# Minibinder changes against phosphohistidine phosphatase

The target is phosphohistidine phosphatase from Pseudoalteromonas luteoviolacea.

Target sequence: MKTLRLVRHAKSSWKDSSLDDFDRPLKPKGIARAGKLAATLGPLPDTQIVTSPAKRAIDTAKILHRGFAPKNDLLRCDALYTFDPESLIDAIMQCDECFNDICIVAHNPAITAVVNLLGAPNLNNVVTCGYVELSLNAYSWEQATTKKMNYIRHLFLD

Starting binder: QSLLGILFGPFVFYLEMMGDPNAKTLDAYIKAEDFDKALDLAVKLAKADILAKIAFTSILEEFVDDFPKDPELLKAKEQYKERMAQ

The two are predicted to dock like this:
Amino acid sequence: MKTLRLVRHAKSSWKDSSLDDFDRPLKPKGIARAGKLAATLGPLPDTQIVTSPAKRAIDTAKILHRGFAPKNDLLRCDALYTFDPESLIDAIMQCDECFNDICIVAHNPAITAVVNLLGAPNLNNVVTCGYVELSLNAYSWEQATTKKMNYIRHLFLD
Amino acid sequence: QSLLGILFGPFVFYLEMMGDPNAKTLDAYIKAEDFDKALDLAVKLAKADILAKIAFTSILEEFVDDFPKDPELLKAKEQYKERMAQ
């Protein structure tokens, strides 16, 4: 039994137009919301957090890491900086089989499309700092797109 | 920067990342300062593709959240909703 946790990065700022998309920072409201999500879900000592390297994603992942207090350090995954659902699914399927609980921090629209493909109840949108939990009844993440993947719950905080 | 560049620029970036040739068309409308054609293209793409819908809707809502009393952004949000409903 494997657990897949998908998180859309926390709310980021559009106010500094001189920044490339990769470098857009979190807003104070987003930082606070990520802290609240971490406190609500954690501790999660056995989860492996894997994050897009974009600033808004990795900073969200750092906040989650502090609250989840996991044994393992954050992992960066360049493939998670994508808006394409097929690319996000490929990254999930390539996860190391030794990790049985993985928390991925990534981006829309890929996150919303992927959670619905994997069994979520046709969510219109995964909000910033939105959390979706699924379980995989298989030994390998390569089976993520099979009927062995099941939706468990989602949590969108106010 | 203009409202067009601020609002539609992030959507041009989305389209570029997805390899969608409409990125160049939208950028041309931004440079021409043609709000109606830029919005019509965004609506057309959002109706045809759920990914584009999620992307543009998120951008628009985040800008309205950042500038909640900006009447031009509120009008843009209303025009988007109206054209999506047609």

All structures and outcomes here are computed, not measured, so real binding may differ.

## 1. D65->F and D66->A

Making D65->F and D66->A in binder helix 4 gives a large predicted loss against the starting design. Originally, D65 forms salt bridges with target K11, K27 and K29, while D66 pairs with target K27 and rests against target K15. With hydrophobic replacements, the binder cannot be placed reliably. This lysine-rich patch probably needs negative charge opposite it, though the candidate does not show which aspartate matters more.

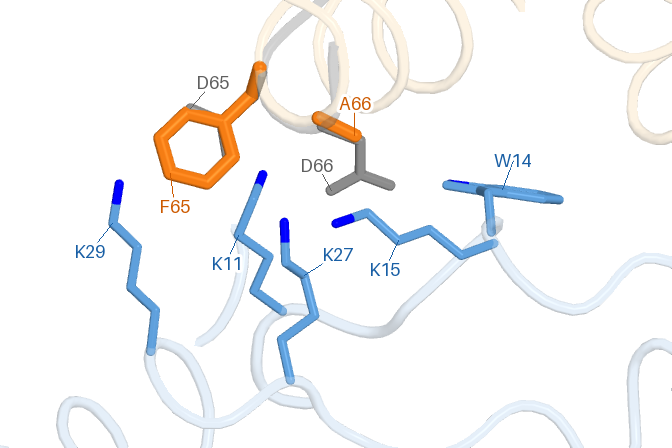
D65->F and D66->A are overlaid on the earlier pose near target K11, K15, K27 and K29, with old side chains gray, new ones orange and target residues blue. In every panel, a dashed line is a polar contact in that particular model; a bond that most other predictions lack is treated as absent in the text.

## 2. F13->W and I54->A

This candidate combines F13->W in helix 1 with I54->A in helix 4, and the predicted loss against the start is large. F13 normally lies against target D21 and F83, and I54 against target N108, P109 and T112. No dependable pose emerges after the changes. Tryptophan may crowd its site, alanine may leave a gap, or both.

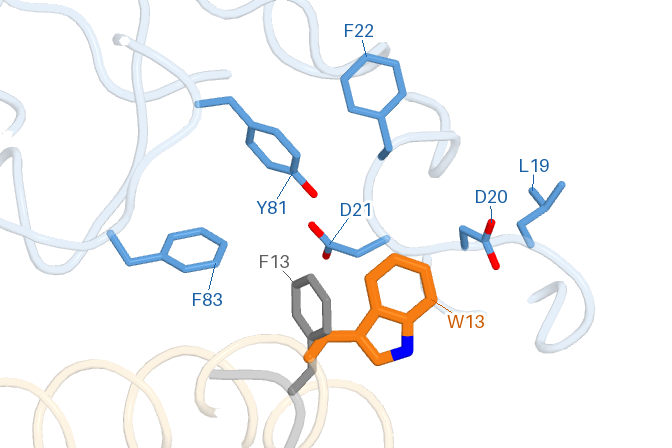
F13->W is shown among target D21, F22, Y81 and F83.

## 3. F13->Y

On its own, F13->Y brings a predicted loss relative to the start. Tyrosine keeps the contacts with target D21 and F83 and adds a hydrogen bond to target Y81, so the contacts do not explain the result. Possibly the new bond fails to repay the cost of stripping water from the hydroxyl.

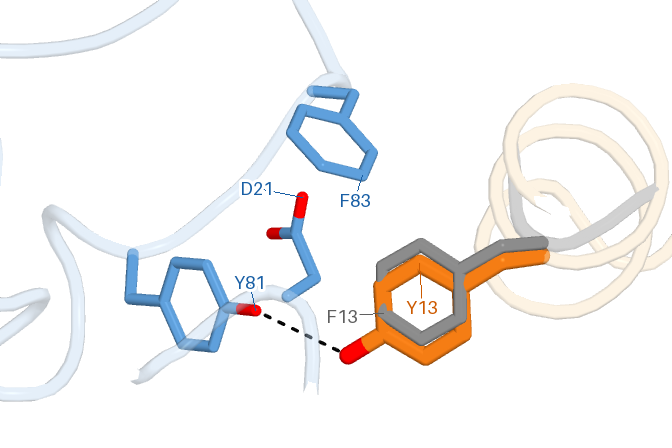
F13->Y appears beside target D21, Y81 and F83.

## 4. F13->N and L51->I

Pairing F13->N with L51->I in helix 4 produces a large predicted loss from the start. N13 loses target D21 and only grazes target F83, whereas I51 keeps leucine's contacts with target P85 and P109 and adds A113. Elsewhere, binder S58 gains a hydrogen bond to target N108 as binder I54 loses touch with it. Removing the aromatic ring looks the likelier cause, but neither change is isolated.

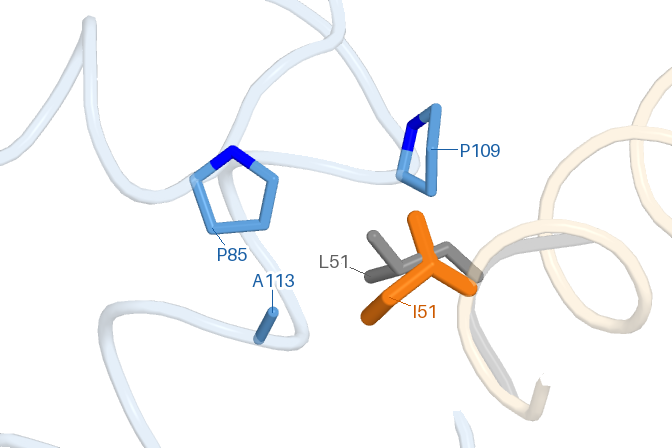
L51->I is drawn with target P85, P109 and A113.

## 5. L51->Y

The single change L51->Y is a predicted loss, so the start remains the best design so far. Tyrosine keeps target P109 but trades target P85 for A113, while binder I6 picks up target S17. Leucine may simply fit against the prolines better than a long, flat ring does.

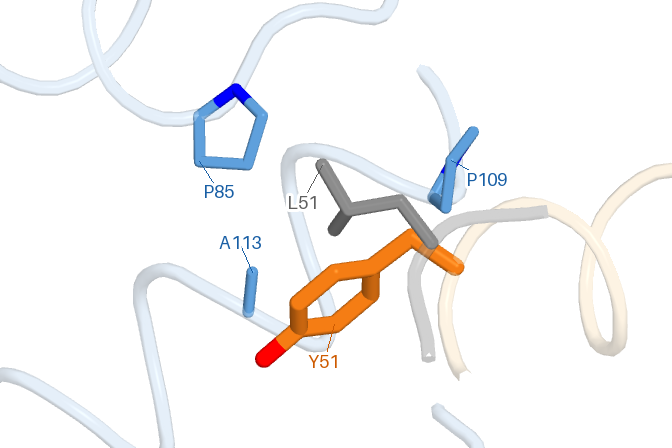
L51->Y is shown next to target P85, P109 and A113.

## 6. S58->N

In helix 4, S58->N yields a large predicted gain over the start. Serine hardly reaches target R8, but asparagine hydrogen-bonds to target R8, N108 and N125. Its amide extends farther and can both donate and accept hydrogen bonds, which plausibly suits this polar cluster. The change is carried forward in the new best design so far.

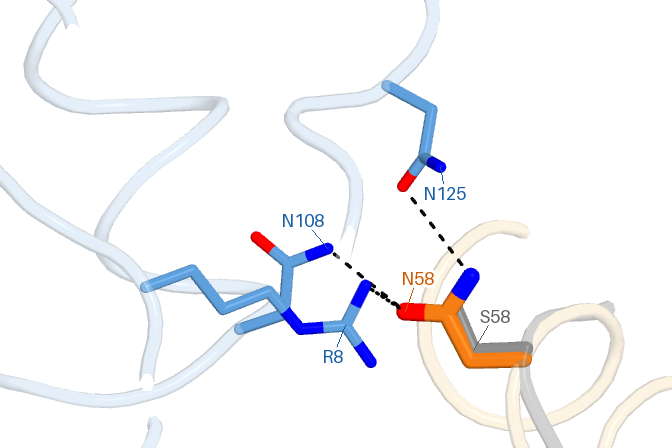
S58->N is shown with target R8, N108 and N125.

## 7. M18->H and F63->Y

Adding M18->H in helix 1 and F63->Y in helix 4 to the N58 design leads to a predicted loss. Position 18 still touches target F83 and D84, and position 63 still touches target W14, which binder I59 and E62 now also lean against. These contacts offer no clear explanation. Both replacements are more polar and may be costlier to bury against aromatic rings.

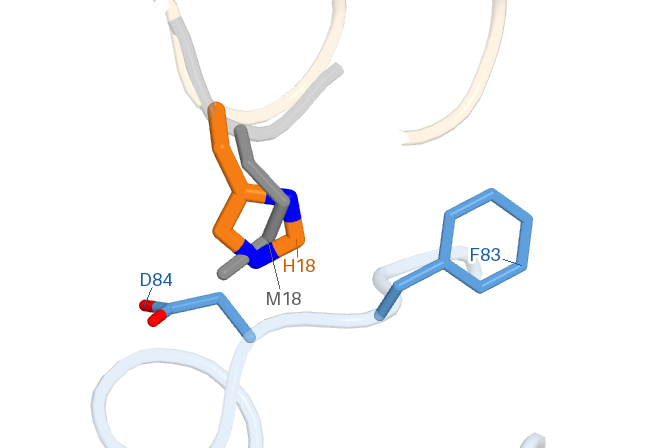
M18->H appears alongside target F83 and D84.

## 8. L51->W and E62->Y

With L51->W and E62->Y, both in helix 4, there is a large predicted loss against the best design so far. Beforehand, L51 sits against target P85 and P109, and E62 makes a salt bridge to target R8 and a hydrogen bond to target W14. Afterward the binder's placement is uncertain. Either the missing charge or the added bulk could be responsible.

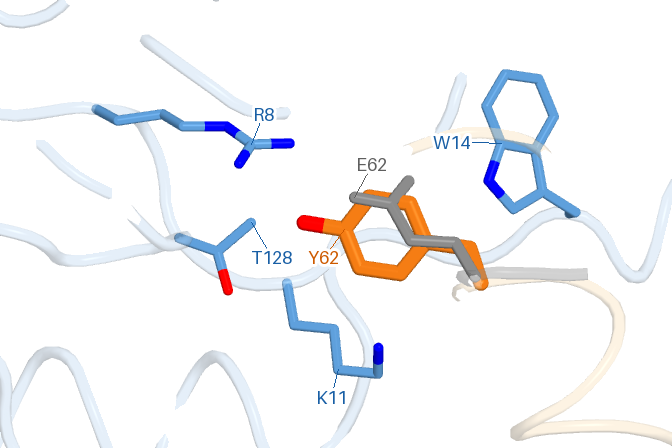
E62->Y is superimposed on the earlier pose near target R8, K11, W14 and T128.

## 9. E62->A and D66->I

Next come E62->A and D66->I, a large predicted loss compared with the N58 design. The salt bridges from E62 to target R8 and from D66 to target K27 disappear, as do their hydrogen bonds to target W14. The binder adopts another pose, with A62 against target A32 and K36, and I66 against that same lysine. This suggests that the acidic side chains help set where helix 4 docks.

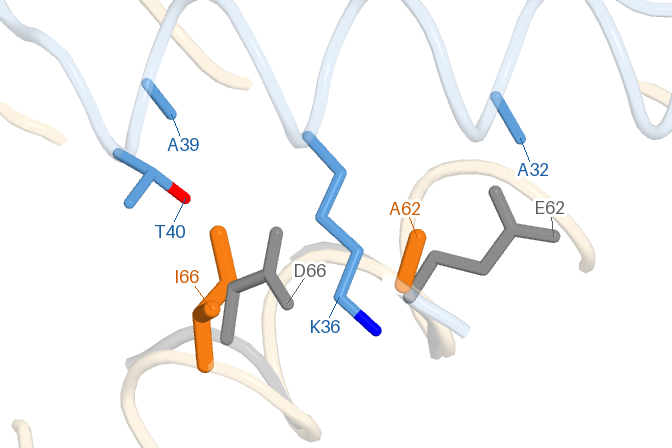
E62->A and D66->I are shown near target A32, K36, A39 and T40, with the old binder overlaid on the new pose.

## 10. A55->N

Changing only A55->N in the best design so far causes a large predicted loss. Alanine's methyl group on helix 4 nestles against target P109, and with asparagine no convincing complex is predicted. There is probably too little room for a larger, polar group against the proline ring.

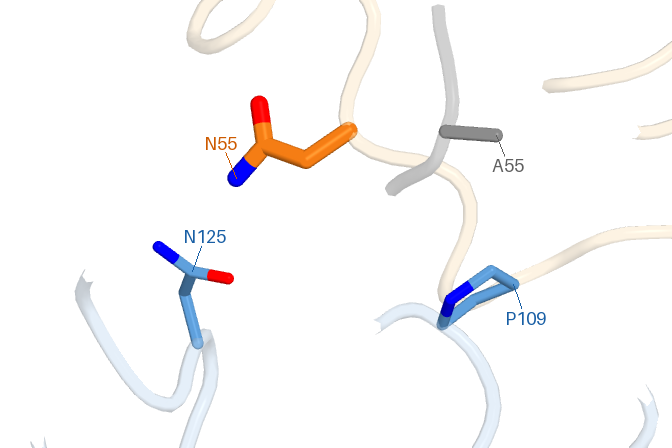
A55->N is drawn beside target P109 and N125.

## 11. L51->F and F63->D

Together, L51->F and F63->D amount to a predicted loss against the N58 design. Like tyrosine earlier, F51 touches target P109 and A113 but gives up P85. D63 has no lasting contact where phenylalanine met target W14, and binder D66 loses its packing against target K27. Lost nonpolar contact at either changed position could contribute.

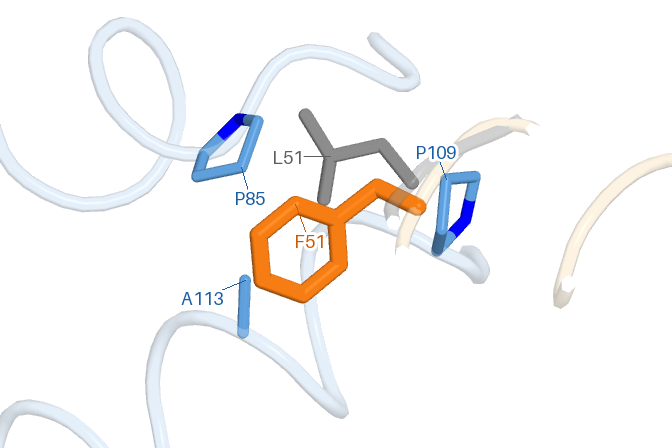
L51->F appears with target P85, P109 and A113.

## 12. P10->G and F63->V

Combining P10->G in helix 1 with F63->V gives a predicted gain, and both join N58 in the best design so far. Both original residues lie against target W14. Glycine only brushes it, valine keeps the contact, and binder I59 and E62 now settle against it too.

Smaller side chains may let the tryptophan seat more comfortably. However, the same I59 and E62 contacts appear in candidate 7, a predicted loss, so they are not a sufficient explanation. Neither change can be credited alone.

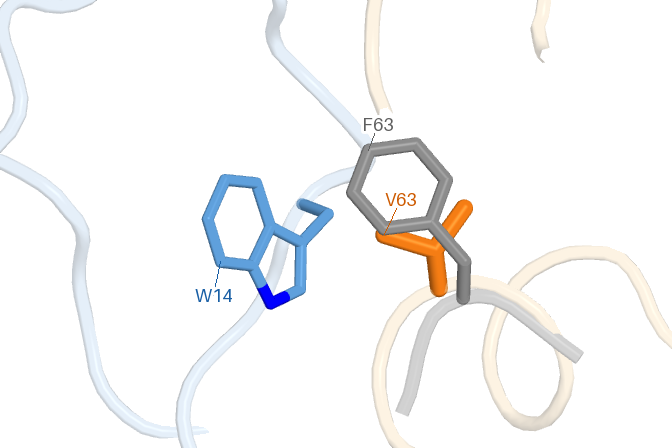
F63->V is shown beside target W14.

## 13. I6->W

In helix 1, I6->W leaves the prediction about level with the best design so far and is not kept. Tryptophan retains isoleucine's contacts with target W14 and S17 and adds a hydrogen bond to the target's W14 backbone. Meanwhile, binder D65 loses its salt bridge to target K27, so the effects may cancel.

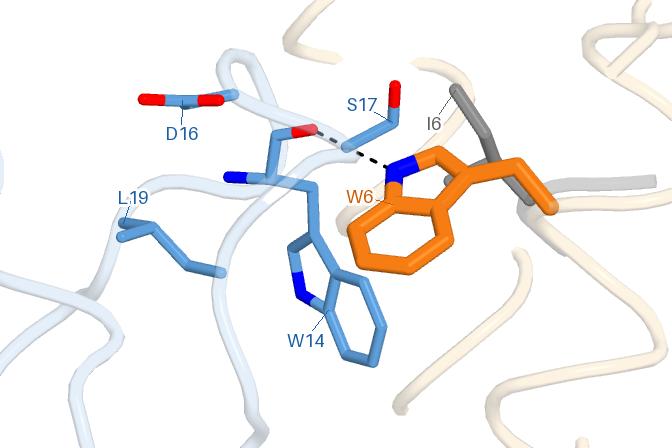
I6->W is drawn among target W14, D16, S17 and L19.

## 14. I54->F and F67->Y

The candidate with I54->F and, in the loop after helix 4, F67->Y shows a predicted loss against the best design so far. F54 keeps target P109 and T112 but loses N108, and binder N58 no longer hydrogen-bonds to target R8. Y67 rests against target K15 just as phenylalanine does. The ring at 54 may disturb the neighboring polar network, although an effect of Y67 cannot be excluded.

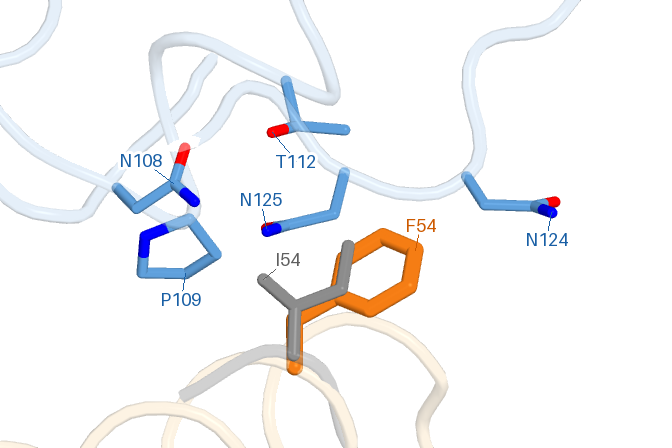
I54->F is shown with target N108, P109, T112, N124 and N125.

## 15. Y14->R

Y14->R in helix 1 makes no appreciable predicted difference, so the best design so far keeps its tyrosine. Arginine holds on to target F83, loses target P109 and forms a salt bridge with target D21, but it also approaches the positive target residues R24 and R56. Elsewhere, binder M17 gains target Y81, while binder M18 and E62 lose packing against target D84 and W14, respectively. Repulsion and lost packing plausibly offset the new bridge.

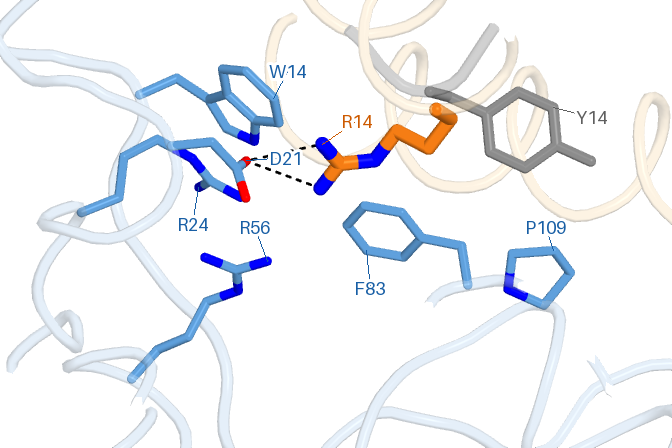
Y14->R appears among target D21, R24, R56, F83 and P109.

## 16. Q1->S

At the binder's N-terminus, Q1->S is predicted to be roughly neutral against the best design so far and is not carried forward. Glutamine's hydrogen bond to target S17 goes, and serine finds no consistent partner. A bond from a presumably mobile chain end may be worth little.

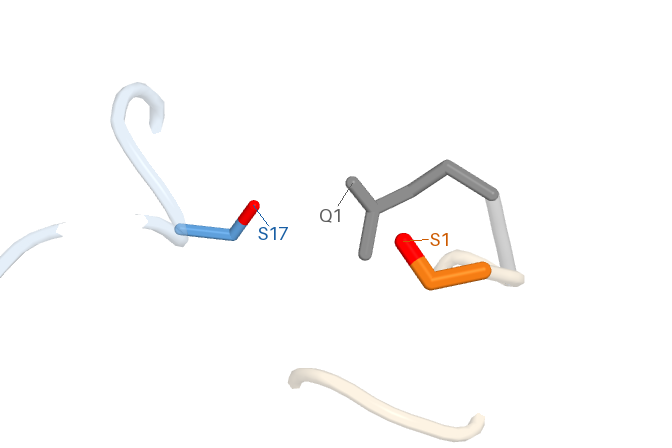
Q1->S is shown near target S17.

## What the predictions favor

The best design overall is candidate 12, which carries P10->G, S58->N and F63->V. It has a confidently modelled interface and shows a large predicted gain over the start.

Final binder: QSLLGILFGGFVFYLEMMGDPNAKTLDAYIKAEDFDKALDLAVKLAKADILAKIAFTNILEEVVDDFPKDPELLKAKEQYKERMAQ

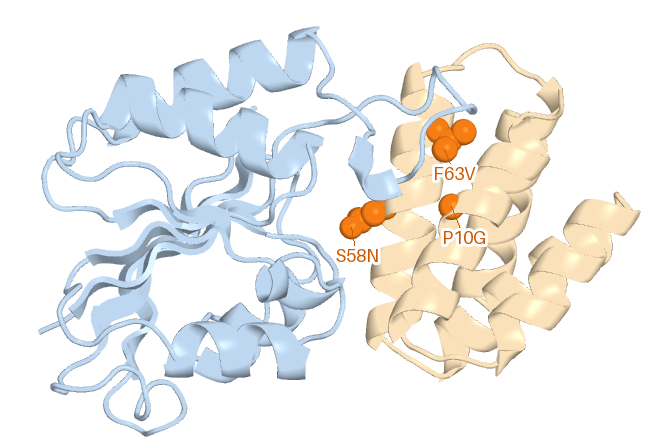
The whole final complex shows the target in pale blue, the binder in pale orange and the side chains that differ from the start as orange spheres.

On binder helix 4, the predictions favor asparagine at 58, reaching target R8, N108 and N125. They also favor acidic residues at 62, 65 and 66, facing target R8, K11, K27 and K29, though that evidence comes from paired changes. Around target P109, they prefer aliphatic side chains: leucine at 51, isoleucine at 54 and a small alanine at 55.

On helix 1, phenylalanine at 13 is favored against target F83, supported by binder Y14, M17 and M18, with arginine tolerated at 14. Around target W14, the preferred combination is glycine at 10 with valine at 63.

The predictions argue against removing the acidic residues, putting aromatic rings at 51 or possibly 54, placing a larger polar group at 55, or making 13 more polar. An added hydrogen bond or salt bridge does not by itself ensure a predicted gain, so weigh each against the packing it disturbs and the charges nearby.